The target is an OmpA family protein from Azospirillum, possibly a single domain of it: MELLTVLFDGTATALPEPAQTRLDTIAERMNANPQLRLQIRSYASGTPETAREARQLSLARALAVRERLGTAGIASTRVDIRAMGMEAAGGAPDRLDVEFLNQ

The starting binder is an antibody Fv: VH: QVQLQESGPGLVKPSETLSLTCTVSGGISSNYEWSWIRQPPGKGLEWIGYIIGSGVTHYNPSLKSRVTISVDTAKNQFSLNLNSVTAADTAVYYCARGPYNPSSSINFGDSFAVWGQGTPVTVSS VL: DIVMTQSPLSLPVTPGEPASMSCRSSQSDLYEYLELFLDWYLQKPGQSPQLLIYLVSLRASGVSDRFSGSGSGTNFTLKISRVEAEDVGVYYCMQIFPDPDTFGPGTKVDIK

The site centres on a target helix carrying charged Arg52, Glu53 and Arg55, followed by Gln56 and nonpolar Leu57, Leu59 and Ala60. Initially, target Arg52 forms salt bridges with heavy-chain Glu33 and light-chain Asp101, while CDR-L1 covers the nonpolar stretch. Numbering is sequential along each chain, and mutations are always in the antibody. All structures and outcomes are computed, and none has been tested experimentally. Each round is compared with the parent, the best design so far.

In round 1, heavy-chain Ser104Pro + light-chain Pro100Leu is predicted to be highly advantageous and becomes the parent. Ser104 only grazed target Arg82, whereas in the shifted pose the proline rests against Arg82 and Met84 and forms a backbone hydrogen bond with Ala83. Light-chain Leu100 adds a backbone hydrogen bond to target Arg52. Proline may steady CDR-H3 against the target strand, although either mutation could drive the gain.

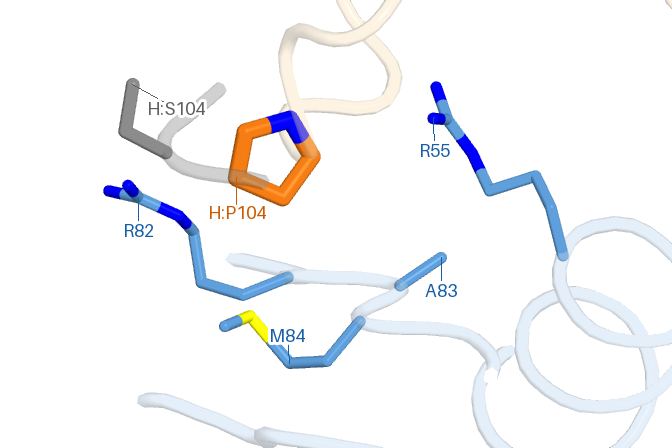
Heavy-chain Ser104Pro, old side chain gray and new orange, with target Arg55, Arg82, Ala83 and Met84 in blue. Each close-up shows one of several predicted models, with close polar atoms joined by dashes; the text follows the consensus of the predictions, so the two can differ.

Round 2, heavy-chain Ser105Ile + Ile106Lys, underperforms in silico. The new isoleucine reaches target Leu59, Leu63 and Ile81, but position 106 gives up Leu59 and Ile81, a greasy surface ill suited to lysine. The pose moves, and heavy-chain Pro99 and Tyr100 leave target Arg52.

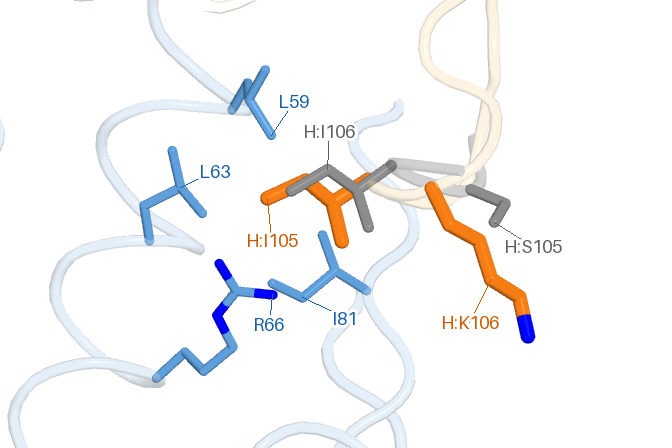
Heavy-chain Ser105Ile + Ile106Lys with target Leu59, Leu63, Arg66 and Ile81.

Round 3 combines heavy-chain Pro99Val + Tyr100Arg + Ser105Thr + light-chain Ile96Gly, and computed binding goes down sharply. Positions 99, 100 and 96 all lose their packing against target Arg52, and the new arginine sits near target Arg55, where repulsion is likely. A backbone bond from the threonine to target Ile81 does not compensate.

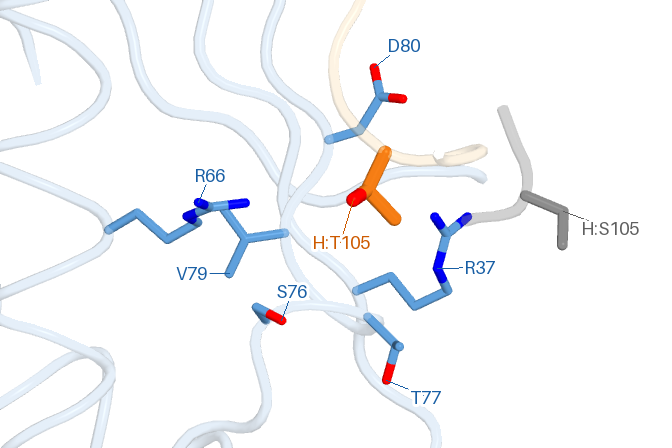
Heavy-chain Ser105Thr with target Ser76, Thr77, Val79 and Asp80.

With heavy-chain Ser105Ile + light-chain Ile96Leu + Phe97Gln + Pro98His in round 4, the modelled interaction gets weaker. CDR-L3 loses packing and a backbone bond at target Arg52 and loosens its hold on Glu53, suggesting that the loop's shape matters. Heavy-chain Ile105 finds no lasting partner this time.

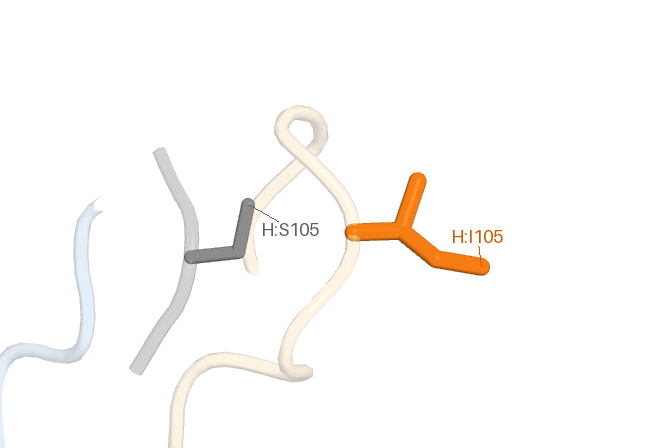
Heavy-chain Ser105Ile, with no target residue near enough to show.

Round 5, heavy-chain Pro99Ala + Tyr100Gln + Pro104His + light-chain Ile96Thr, outperforms the parent in silico and replaces it. The alanine and glutamine relinquish target Arg52, and the histidine exchanges proline's contacts for a backbone bond to target Arg82. The threonine preserves isoleucine's contacts with target Arg52 and Gln56. Nearby, heavy-chain Asn101 now hydrogen-bonds to the backbone of target Ala51 and lies against Arg55, while heavy-chain Pro102 meets target Met84. The benefit may therefore come from CDR-H3 settling differently as a whole.

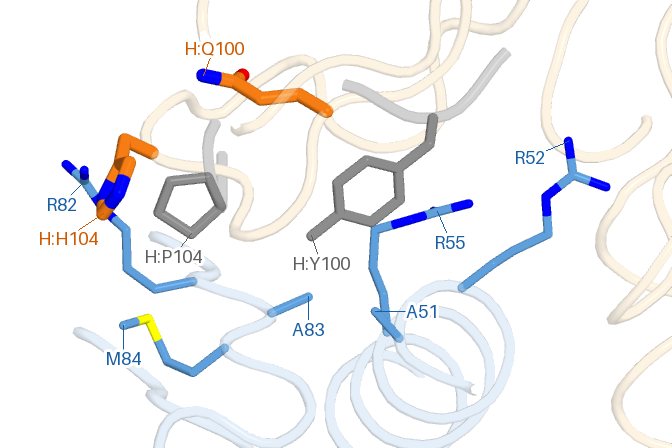
Heavy-chain Tyr100Gln + Pro104His with target Ala51, Arg52, Arg55, Arg82 and Met84.

In round 6, heavy-chain Glu33Asp + Pro102Tyr + light-chain Tyr33Trp + Leu100Trp is predicted to be severely damaging. The aspartate adds a salt bridge to target Arg55, and light-chain Trp33 reaches target Glu53. However, proline's packing against target Met84 and Glu87 and leucine's backbone bond to Arg52 disappear, perhaps because larger rings displace both loops.

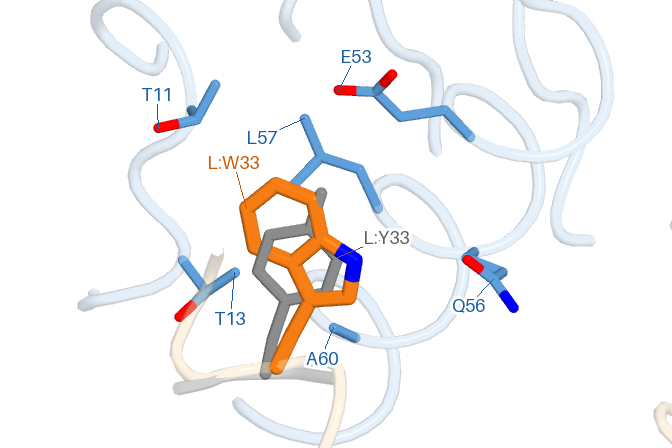
Light-chain Tyr33Trp with target Thr13, Glu53, Gln56, Leu57 and Ala60.

Round 7 introduces heavy-chain His58Phe + light-chain Tyr31Gln + Thr96Pro + Asp101Lys, and computed binding falls steeply. No reliable pose emerges, so the new contacts are unknown. The replaced residues engaged target Glu49, Thr11, Gln56 and Arg52, and putting a positive charge where aspartate paired with Arg52 is a plausible cause.

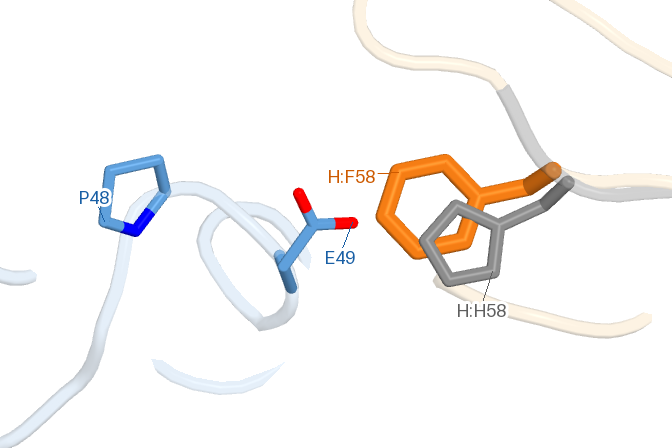
Heavy-chain His58Phe overlaid on the parent's pose, with target Pro48 and Glu49.

Heavy-chain Val56Arg + Pro102Asn + Ile106Leu + light-chain Pro98Asn, in round 8, underperforms badly in silico. The arginine gains a salt bridge to target Glu49, and the leucine meets target Leu59 and Ile81. These gains appear outweighed by losing the prolines' packing against target Met84, Glu87 and Glu53, along with hydrogen bonds to Ala51, Ala83 and Gln56.

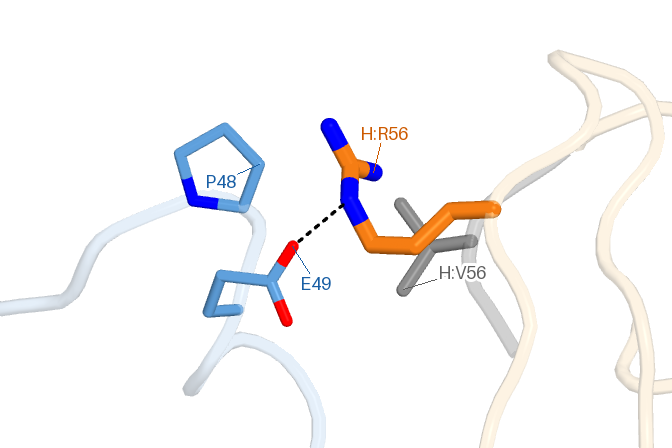
Heavy-chain Val56Arg with target Pro48 and Glu49.

In round 9, heavy-chain Tyr50Ser + Ser105Lys + light-chain Thr96Phe + Leu100Phe makes the modelled interaction much weaker. Target Arg52 loses the tyrosine ring, and both phenylalanines merely brush it where threonine and leucine held it. This loosening probably matters more than the lysine's backbone bond to target Ile81 in the altered pose.

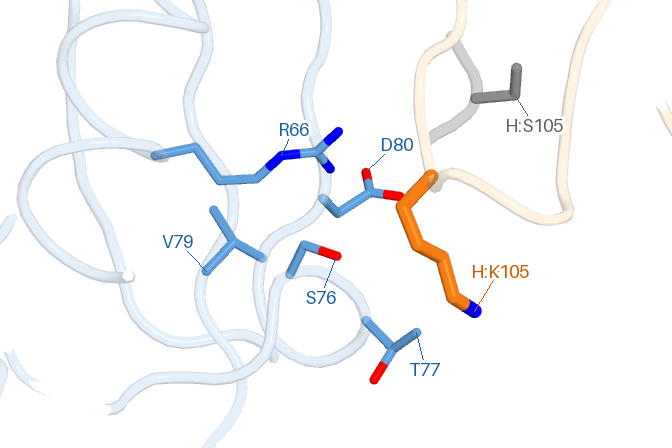
Heavy-chain Ser105Lys with target Arg66, Thr77, Val79 and Asp80.

Round 10, heavy-chain Val56Thr + Ala99Gly + light-chain Tyr33Phe + Asp101His, is predicted to be very damaging. The pose is too uncertain for contacts to be read. As in round 7, the light-chain acid that paired with target Arg52 is gone, although the other mutations may contribute.

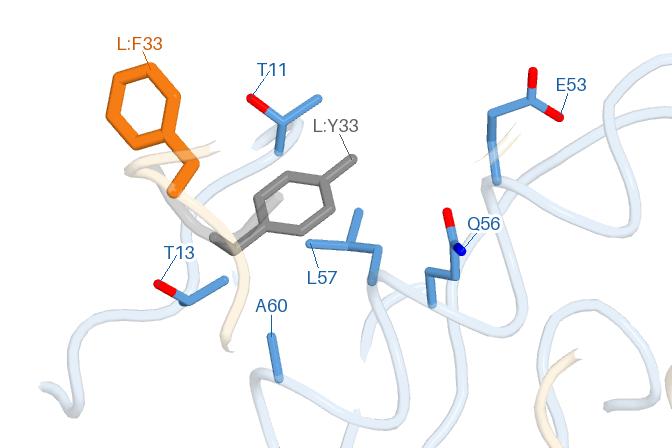
Light-chain Tyr33Phe with target Thr13, Gln56, Leu57 and Ala60.

In round 11, heavy-chain Ile52Tyr + Phe108Tyr is predicted to be tolerated, with essentially no change, and the parent stays. Where isoleucine skimmed target Pro48, tyrosine lies against Ala51, but heavy-chain Val56 loses target Glu49. Neither ring at heavy-chain position 108 engages the target consistently.

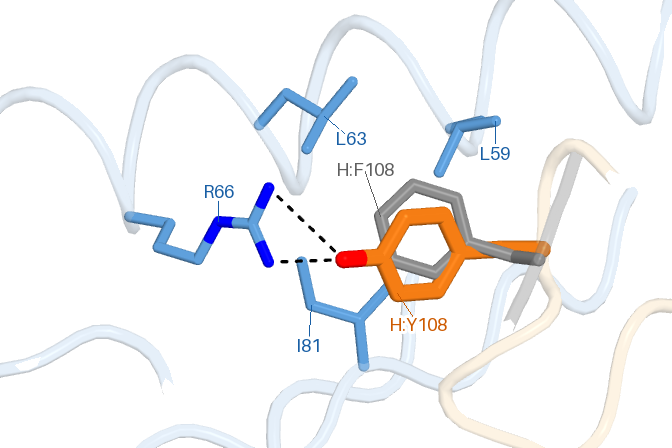
Heavy-chain Phe108Tyr with target Leu59, Leu63, Arg66 and Ile81.

With light-chain Tyr33Phe + Leu34Arg in round 12, computed binding goes down markedly. Phenylalanine keeps tyrosine's packing, and arginine turns a marginal contact with target Gln56 into a salt bridge with Glu53. The cost may be indirect, since heavy-chain Asn101 loses target Ala51 and Arg55, and light-chain Thr96 loses its bond to target Gln56.

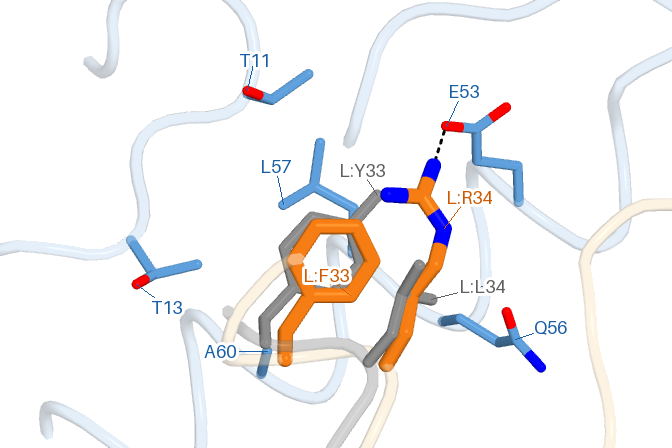
Light-chain Tyr33Phe + Leu34Arg with target Thr13, Glu53, Gln56 and Leu57.

Round 13, heavy-chain His104Gly + light-chain Asp101Asn, underperforms in silico. The salt bridge to target Arg52 becomes a hydrogen bond from a neutral amide. Glycine loses the bond to target Arg82 and may make CDR-H3 too flexible, as contacts with target Ala51, Ala83 and Met84 also go.

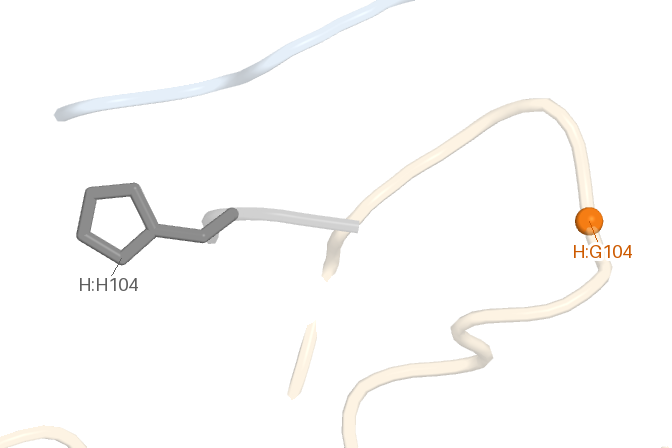
Heavy-chain His104Gly, with no target residue near enough to show.

In round 14, heavy-chain Glu33Asp + Ile52Trp + Phe108Trp + light-chain Leu100Trp weakens the modelled interaction. The aspartate pairs with target Arg55 as well as Arg52, and the heavy-chain tryptophans gain packing against target Ala51, Arg55 and Leu59. This apparently cannot offset losing leucine's backbone bond to target Arg52 and the CDR-H3 bonds to Ala51 and Arg82.

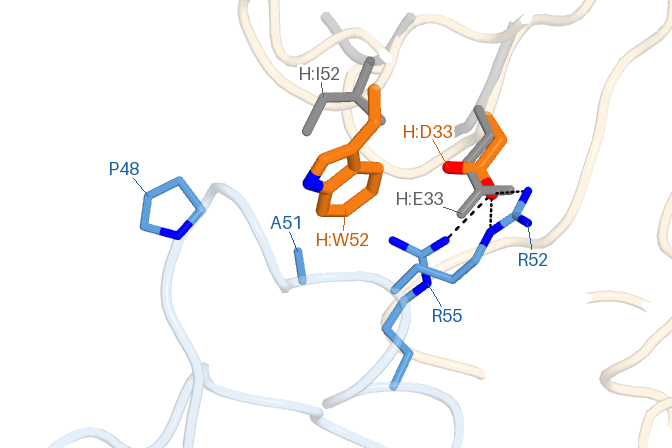
Heavy-chain Glu33Asp + Ile52Trp with target Pro48, Ala51, Arg52 and Arg55.

Light-chain Phe37Leu + Pro98Glu, in round 15, is predicted to be strongly damaging. The smaller leucine keeps target Gln56 but loses Leu59. Glutamate bonds through its backbone to target Arg52 but abandons Glu53, possibly through like-charge repulsion. The binder repositions, with CDR-H3 trading target Ala51, Arg55 and Met84 for new contacts at Ile81 and Arg82.

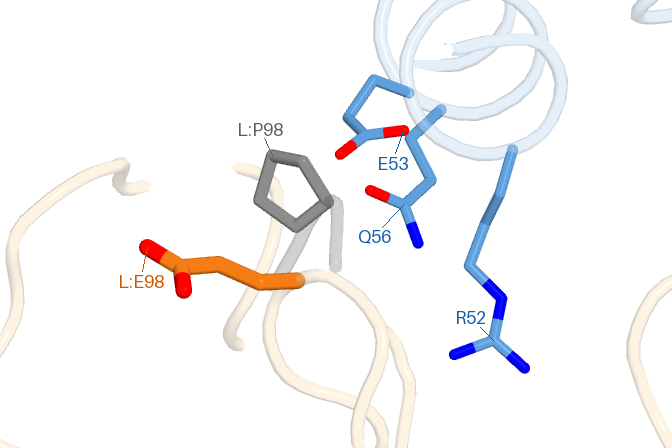
Light-chain Pro98Glu with target Arg52, Glu53 and Gln56.

Round 16 pairs light-chain Tyr33Phe + Pro98Arg, and computed binding goes down. Phenylalanine retains the old packing and adds target Glu53, while arginine forms a salt bridge with Glu53 and a backbone bond to Arg52. Yet light-chain Thr96 and Phe97 lose their backbone bonds to the target, as does heavy-chain His104, which suggests that proline helps hold CDR-L3 in shape.

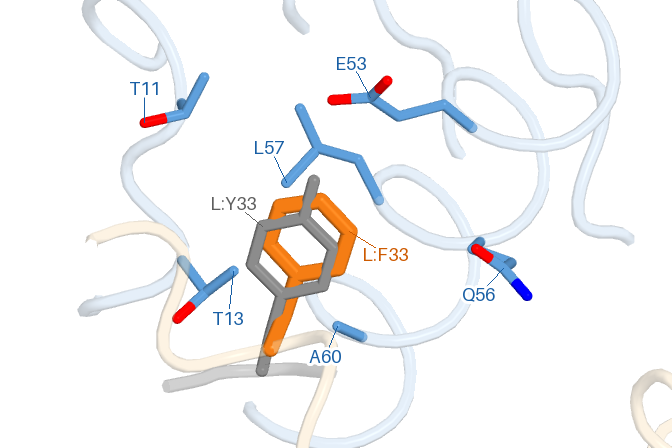
Light-chain Tyr33Phe with target Thr13, Glu53, Gln56, Leu57 and Ala60.

The best design comes from round 5 and far outperforms the start in silico, with a confidently predicted interface. It carries heavy-chain Pro99Ala + Tyr100Gln + Ser104His + light-chain Ile96Thr + Pro100Leu: VH: QVQLQESGPGLVKPSETLSLTCTVSGGISSNYEWSWIRQPPGKGLEWIGYIIGSGVTHYNPSLKSRVTISVDTAKNQFSLNLNSVTAADTAVYYCARGAQNPSHSINFGDSFAVWGQGTPVTVSS VL: DIVMTQSPLSLPVTPGEPASMSCRSSQSDLYEYLELFLDWYLQKPGQSPQLLIYLVSLRASGVSDRFSGSGSGTNFTLKISRVEAEDVGVYYCMQTFPDLDTFGPGTKVDIK

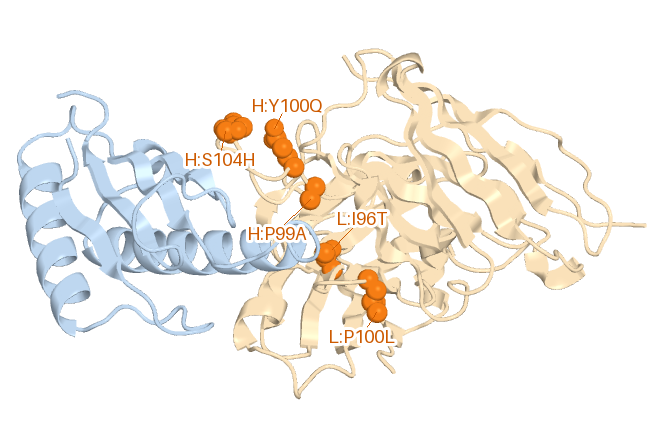
The final complex, target pale blue and binder pale orange, with side chains that differ from the start as orange spheres.

The predictions favor a binder that surrounds target Arg52, although no mutation is tested alone and each preference is an inference. That arrangement uses acids at heavy-chain 33 and light-chain 101, an aromatic ring at heavy-chain 50, and backbone hydrogen bonds from CDR-L3. This light-chain loop fares best with β-branched threonine or isoleucine at 96, proline at 98 and leucine at 100. Light-chain Tyr33, Leu36, Phe37 and Leu55 supply aromatic and aliphatic cover for the helix's nonpolar stretch. Heavy-chain Asn101 offers an amide to target Ala51, and heavy-chain Pro102, Ser103 and His104 provide compact packing and backbone bonds along target Arg82 to Met84.

The predictions disfavor removing the charge of light-chain Asp101, replacing light-chain Pro98 or heavy-chain Pro102, and placing aromatic rings at light-chain 100. They also weigh against extra salt bridges or hydrophobic bulk gained at the expense of the hydrogen bonds made by CDR-H3 and CDR-L3.